# Side-chain recognition in a minibinder for mouse cornifelin

Target, cornifelin from Mus musculus: MSYPVTSQPQCANTCYQTQLSDWHTGLTDCCNDMPVCLCGTFAPLCLACRISDDFGECCCAPYLPGGLHSLRTGMRERYHIQGSVGHDWAALTFCLPCALCQMARELKIRE

Starting minibinder: SMKEEMMALVLVRMIAMMEVQEEIIEERKKEGDEEDAEELEDALEFVLENKKEIKSKVSAKALKEFSFEKKKVRKEYYDYADRRIDKLLN

Structure prediction before any mutation:
Amino acid sequence: MSYPVTSQPQCANTCYQTQLSDWHTGLTDCCNDMPVCLCGTFAPLCLACRISDDFGECCCAPYLPGGLHSLRTGMRERYHIQGSVGHDWAALTFCLPCALCQMARELKIRE
Amino acid sequence: SMKEEMMALVLVRMIAMMEVQEEIIEERKKEGDEEDAEELEDALEFVLENKKEIKSKVSAKALKEFSFEKKKVRKEYYDYADRRIDKLLN
Repeated sequence: MSYPVTSQPQCANTCYQTQLSDWHTGLTDCCNDMPVCLCGTFAPLCLACRISDDFGECCCAPYLPGGLHSLRTGMRERYHIQGSVGHDWAALTFCLPCALCQMARELKIRE
Repeated sequence: SMKEEMMALVLVRMIAMMEVQEEIIEERKKEGDEEDAEELEDALEFVLENKKEIKSKVSAKALKEFSFEKKKVRKEYYDYADRRIDKLLN
């Protein structure tokens, strides 16, 4: 017999865990919403504050050490979005405007 | 277009920061600081794929238009990365 190594039926675990989704918009779609793209590029902490507030966290959270990383990882976990902490770090570090825009768009879509 | 110009600015900044990060990784390898670089290399490979996609949306002319930004971003990222490494090592 060969079946998944999990000790429980797949349906018993949240029933939709095999439905790990992707972000609704791509990381590289940042400039499809130009006002958000401009904000993320030139005022990233302002955009991050809005994202944090919309996510249900304190607007101050992005100013804390690791706050942005925690916010993105937390968003992925809340919405069951595939990814990793390492990829979250890379997106926020090297593609900050795009990562913020993606997160802002995701919240708007899921509202 | 303005969309292409914004993408070019994002790309230039991304290139600058990735170059510095790769230089830092190479310096640490020469000094014998063998971290678990696999996770960092995987993360950089992820960003590289996204960089290639952004680059396909940007003309060489637009990229050259923002090339002056590269020096500033490299310095800013190097200073940031230097502080982060100091906190981790000390």

All structures and binding outcomes described here were predicted by a computer model, not measured.

## 1. M2→F

In the starting design, the first baseline, binder M2 in helix 1 lay against target M34 and L38. With phenylalanine there, predicted binding was far weaker, and the mutation was dropped. The model could not place the binder reliably; a rigid ring may fit poorly where flexible methionine could adapt.

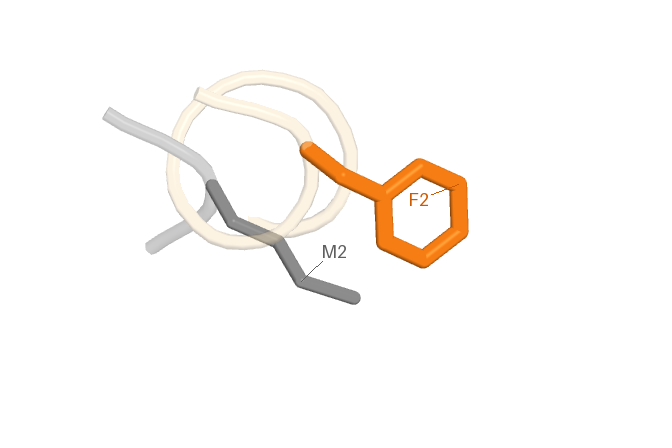
M2→F, with the old binder laid onto the new pose, the old side chain gray and the new one orange; target residues, blue in other close-ups, are too distant to be drawn. Each close-up shows one of several predicted models, with close polar atoms joined by dashes; the discussion ignores those that don't recur across predictions.

## 2. M7→E

Binder M7, in helix 1, touched target C31. The glutamate variant ranked far worse and was set aside. E7 reached target C31 and M34, but the binder shifted, and its M6 lost target M34 and C37. A negative charge may be unwelcome beside these nonpolar residues.

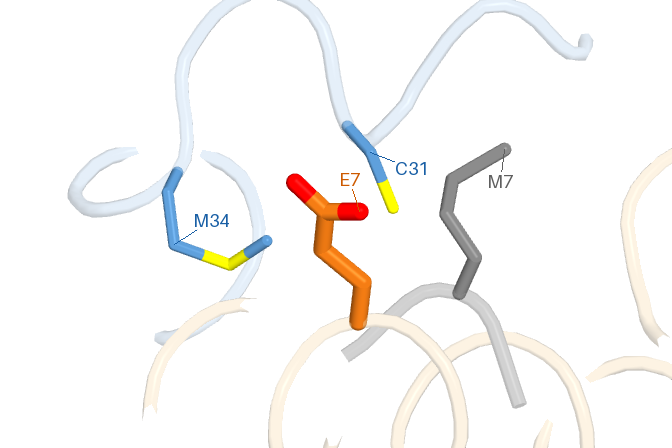
M7→E near target C31 and M34, with the old binder laid onto the new pose.

## 3. M18→I + I54→L

Binder M18 in helix 1 rested on target F94, and I54 in helix 2 on target T28. The pair ranked better and became the baseline. Both new residues kept those partners, while binder V10 gained target P97. The altered branching may have improved the fit, though this step alone could not divide the credit.

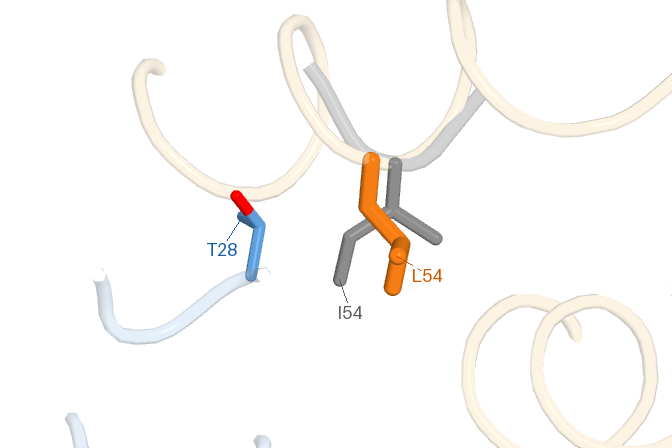
I54→L beside target T28.

## 4. L54→I

Binder L54, next to target T28, was returned to isoleucine while I18 stayed. Predicted binding became far weaker, so leucine was retained. No dependable pose emerged. At least alongside I18, shape appeared to matter here: the two residues are isomers, but isoleucine branches closer to the backbone.

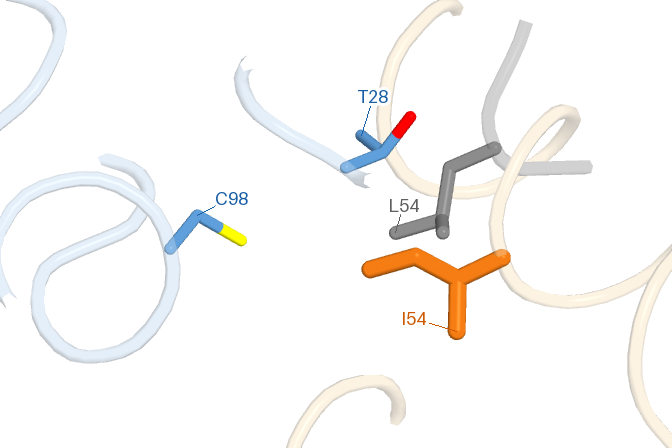
L54→I with target T28 and C98.

## 5. M7→R + N50→L

Binder M7 contacted target C31, and N50 in helix 2 contacted target L27. By the model, the double mutant was less likely to bind, and the baseline stood. R7 added target M34 and L50 added target T28, but the pose moved and binder K3 lost its hydrogen bond to target N32. The displacement, which either mutation could have caused, may have outweighed the gains.

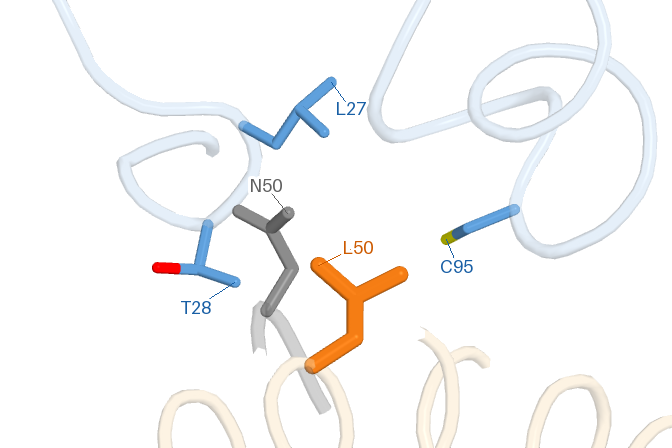
N50→L with target L27, T28 and C95.

## 6. A43→V

The small binder residue A43, in helix 2, sat against target W89. Valine left predicted binding about the same and was not adopted. It touched target G86 and A90 as well as W89, but binder L40 and L44 lost target W89 and F94, respectively. Gains and losses probably offset each other.

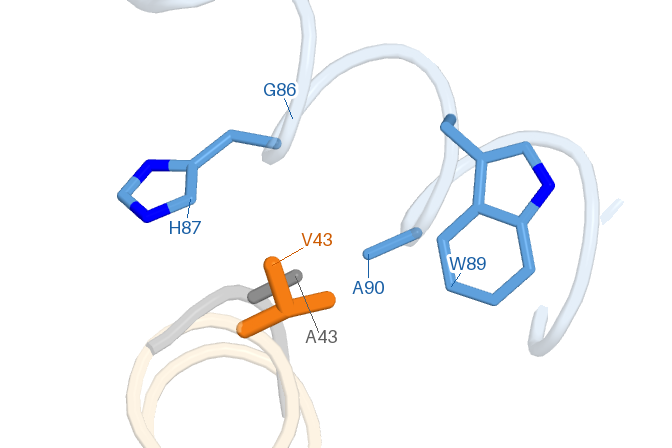
A43→V among target G86, H87, W89 and A90.

## 7. M17→F

Binder M17, in helix 1, was one of the side chains surrounding target F94. The replacement ranked far worse, and methionine stayed. The model found no convincing arrangement of the complex. Possibly the space around F94 could accept a pliable chain at this position but not a broad ring.

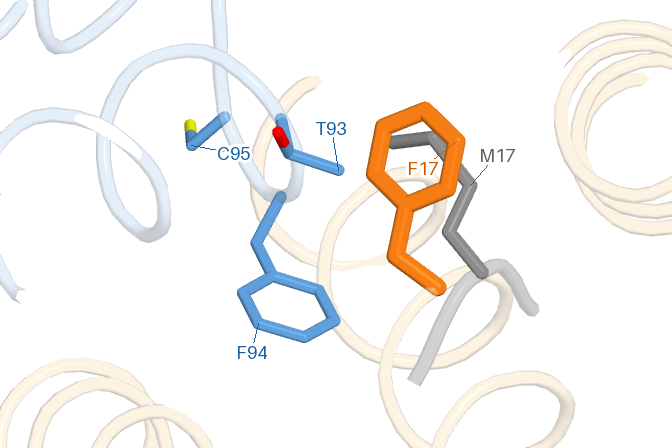
M17→F with target T93, F94 and C95.

## 8. L9→F

In helix 1, binder L9 leaned on target F42. Predicted binding was slightly stronger with phenylalanine, which entered the baseline. F9 covered target T41 as well as F42, although binder Y77 lost target F94. The wider aromatic face plausibly suited the target's ring and the neighboring threonine methyl group.

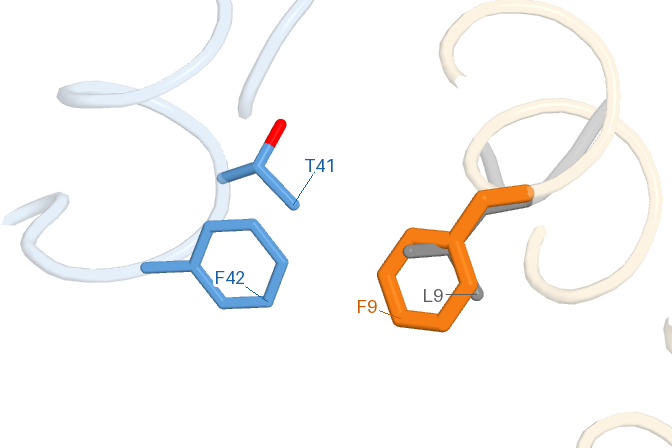
L9→F beside target T41 and F42.

## 9. M7→D + A43→Y

Binder M7 met target C31, and binder A43 met target W89. This combination ranked worse and was discarded. D7 kept C31 and Y43 added target G86, but binder M14 and I18 both parted from target F94. A penalty for acidity at position 7 would agree with step 2, yet the bulk of tyrosine could also have contributed.

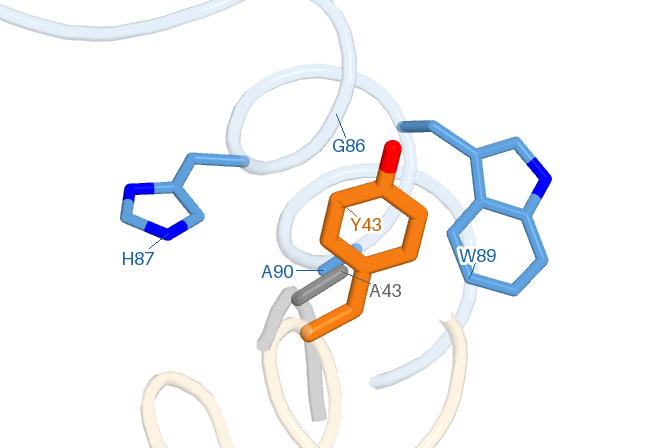
A43→Y among target G86, H87, W89 and A90.

## 10. A43→I

Binder A43, against target W89, was this time replaced by isoleucine. The ranking was essentially unchanged, and the baseline kept alanine. I43 reached target G86 and W89, while binder L40 and L44 again lost their target contacts. As with valine, the larger side chain seemed to redistribute packing without improving it.

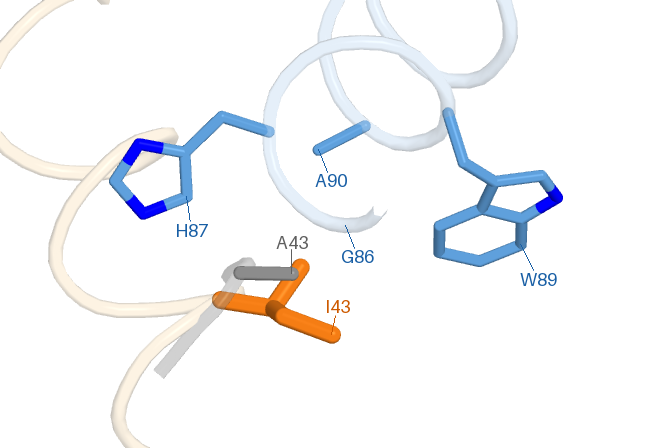
A43→I with target G86, H87, W89 and A90.

## 11. F9→T + V47→M

Binder F9 covered target T41 and F42, while V47 in helix 2 lay against target A90 and F94. Together the mutations weakened predicted binding, and neither was kept. M47 added target A91, but T9 made no lasting contact with the target. Loss of the aromatic packing was a likely cause, although the two effects were not separated.

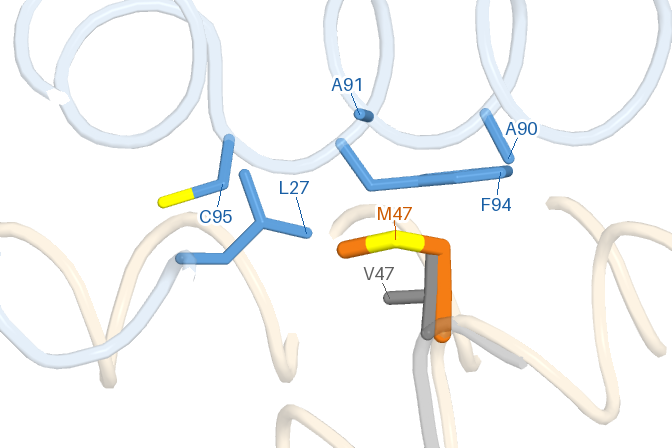
V47→M with target L27, A90, A91, F94 and C95.

## 12. D42→E + K57→M

In helix 2, binder D42 hydrogen-bonded to target H87. Binder K57 hydrogen-bonded to target T28, including its backbone, and formed a salt bridge with target D29. The model judged the variant far less likely to bind, so both original residues remained. The pose was too uncertain to interpret. Methionine cannot supply lysine's polar bonds, and the longer glutamate might have misplaced its carboxylate; either could explain the result.

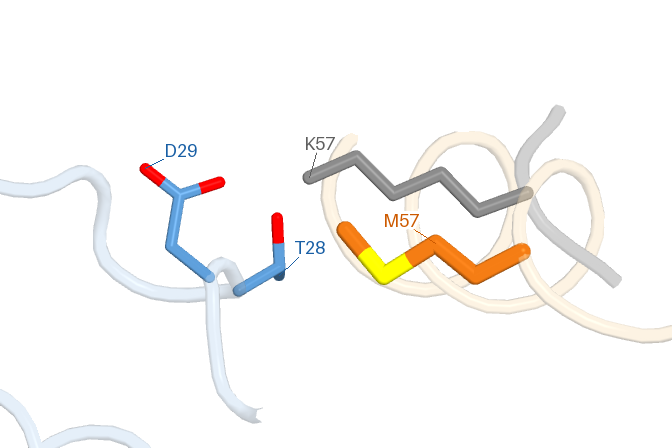
K57→M beside target T28 and D29.

## 13. F46→Y

Binder F46, in helix 2, contacted target L27 and H87. Tyrosine ranked slightly worse and was not carried forward. Y46 held on to H87 but lost L27, perhaps because accommodating the polar hydroxyl drew the ring away from the leucine.

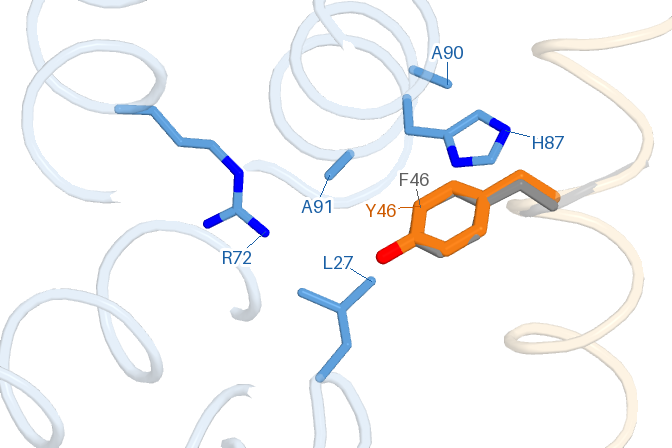
F46→Y with target L27, R72, H87, A90 and A91.

## 14. M14→F

From helix 1, binder M14 reached target F94 and C95. Predicted binding was far weaker after the mutation, and the baseline was unchanged. No reliable pose was obtained. As at binder positions 2 and 17, phenylalanine may have been too wide and stiff for a space that methionine occupied.

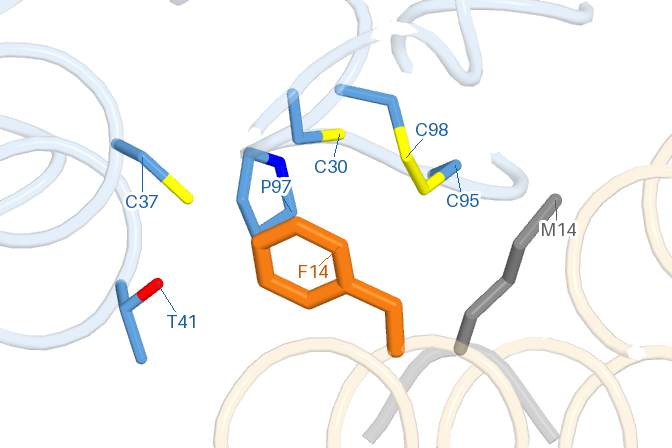
M14→F with target C30, C37, T41, C95, P97 and C98, the old binder laid onto the new pose.

## 15. I18→L + A43→T

Binder I18 touched target F94, and binder A43 touched target W89. The pair ranked far worse and was dropped. The model did not settle on a binding geometry, leaving no contacts to explain the result. Since valine and isoleucine were tolerated at position 43, threonine's polarity or the changed branching at position 18 seemed likelier causes than threonine's size.

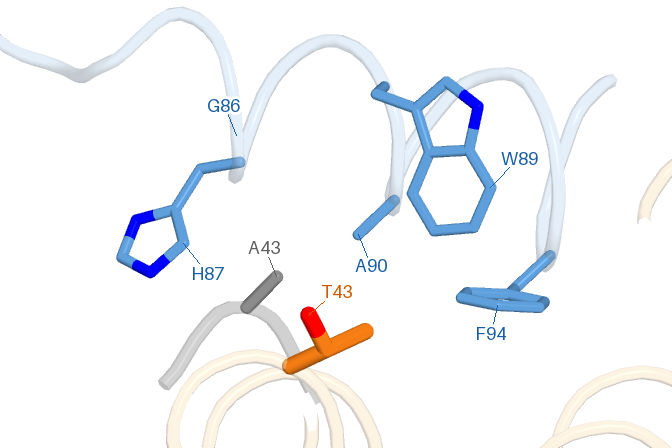
A43→T with target G86, H87, W89, A90 and F94.

## 16. K3→F + A43→I

Binder K3, in helix 1, lay along target C31 and M34 and hydrogen-bonded to target N32; binder A43 faced target W89. Predicted binding weakened, and the baseline held. F3 spread over target C30, C31, M34 and C37 without the hydrogen bond, and I43 added target G86, while binder M6, M7 and F9 lost packing. Because A43→I alone had been neutral, the ring at position 3 was the probable cause.

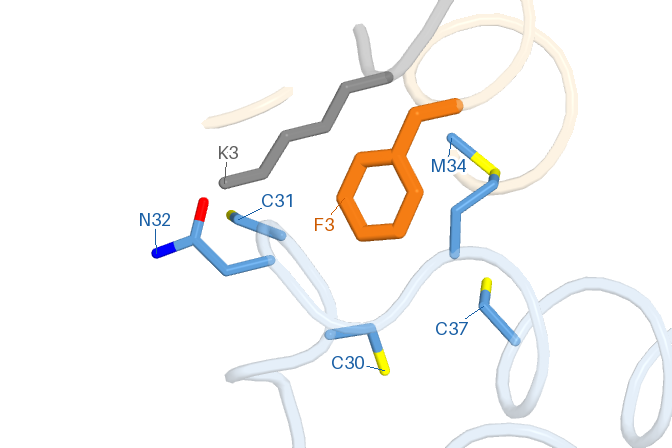
K3→F with target C30, C31, N32, M34 and C37.

## 17. M7→R + A43→I

Binder M7 still rested on target C31, and binder A43 on target W89. This variant ranked slightly better and became the baseline. R7 kept C31 and hydrogen-bonded to target N32, binder K3 switched to the backbone of N32, and I43 touched target G86 and W89. Given the neutral result of step 10, the small gain probably came from arginine, which combines a nonpolar stem with a hydrogen-bonding tip.

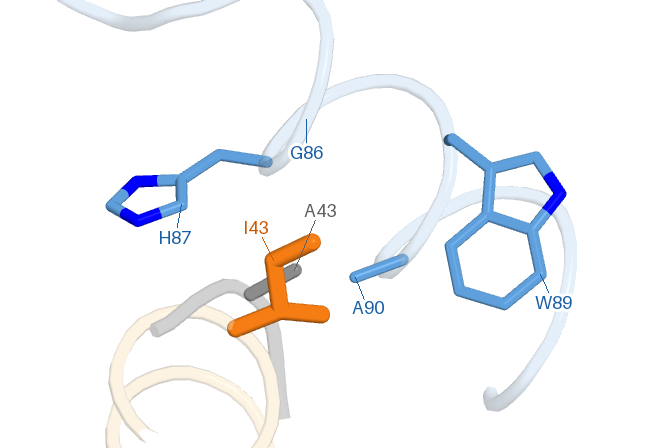
A43→I beside target G86, H87, W89 and A90.

## 18. R7→Y + E53→Q

Binder R7 engaged target C31 and N32, while E53 in helix 2 touched and hydrogen-bonded to target T28. Slightly weaker predicted binding left the baseline in place. Q53 preserved the T28 interactions. Y7 lay on target C30 and C31 and bonded to the C31 backbone, but neither it nor binder K3 bonded to N32. That loss may explain the dip, though removing the charge at position 53 could also have mattered.

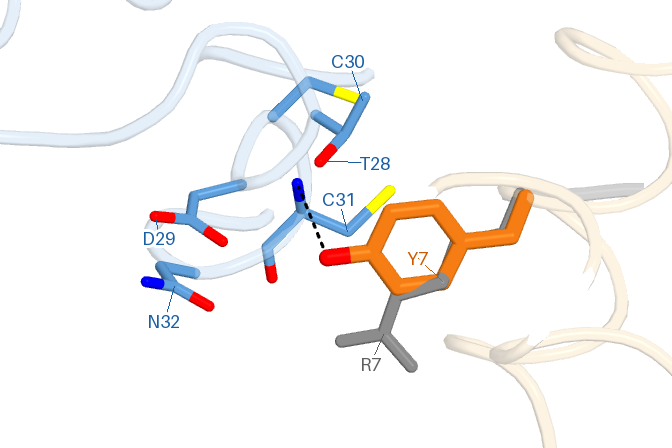
R7→Y with target T28, D29, C30, C31 and N32.

## 19. N50→L

Binder N50, which contacted target L27, was now mutated alone. By the model, the variant was far less likely to bind, and asparagine stayed. As in step 5, L50 added target T28 and the binder shifted, this time pulling its M2 and K3 off target M34. Leucine apparently favored a different seating that cost more than the local contact returned.

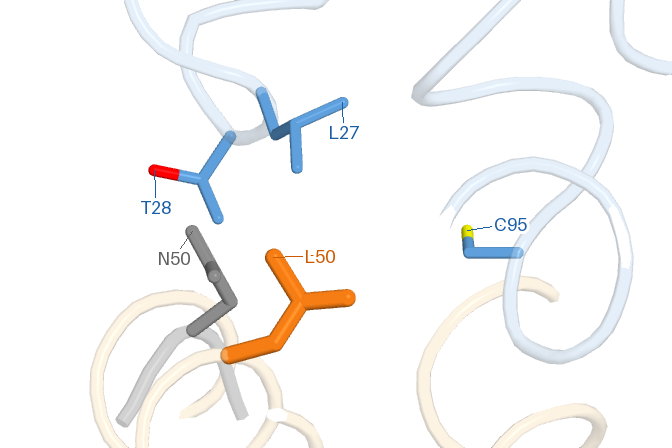
N50→L beside target L27, T28 and C95.

## What the predictions favor against cornifelin

The best design was the baseline from step 17. It carried M7→R + L9→F + M18→I + A43→I + I54→L and ranked far better than the start, with a confidently modelled interface.

Its sequence: SMKEEMRAFVLVRMIAMIEVQEEIIEERKKEGDEEDAEELEDILEFVLENKKELKSKVSAKALKEFSFEKKKVRKEYYDYADRRIDKLLN

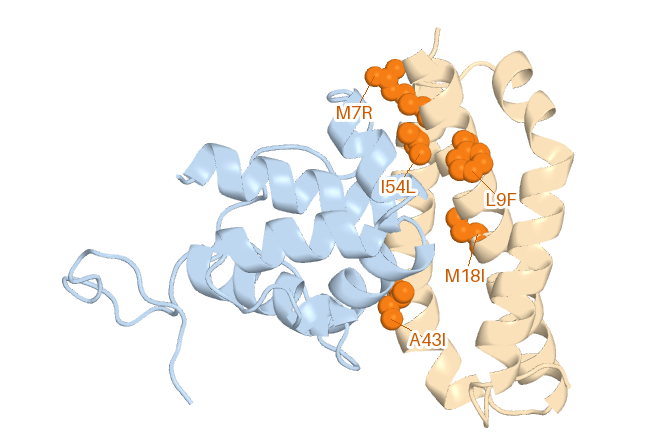
The whole final complex, with the target pale blue, the binder pale orange and the side chains that differ from the start as orange spheres.

The predictions favored a nonpolar core with closely matched shapes. Binder M14, M17, I18, Q21, V47 and Y77 surrounded target F94, while binder M2, M6 and F9 covered the target helix from M34 to F42. Methionine was strongly preferred to phenylalanine at binder positions 2, 14 and 17. Phenylalanine had a slight edge over leucine at 9 and over tyrosine at 46. Position 43 accepted alanine, valine or isoleucine about equally, whereas 54 strongly favored leucine over isoleucine in the presence of I18.

Around that core, the predictions favored polar partners: binder K3 and R7 for target N32, binder E53 and K57 for the target loop at T28 and D29, and binder D42 for target H87. These residues were replaced only in paired mutations, so their individual worth was less certain. The model disfavored leucine at binder position 50, glutamate and possibly aspartate at 7, and probably phenylalanine at 3. Added local contacts did not improve predicted binding when they came with a shift of the whole binder.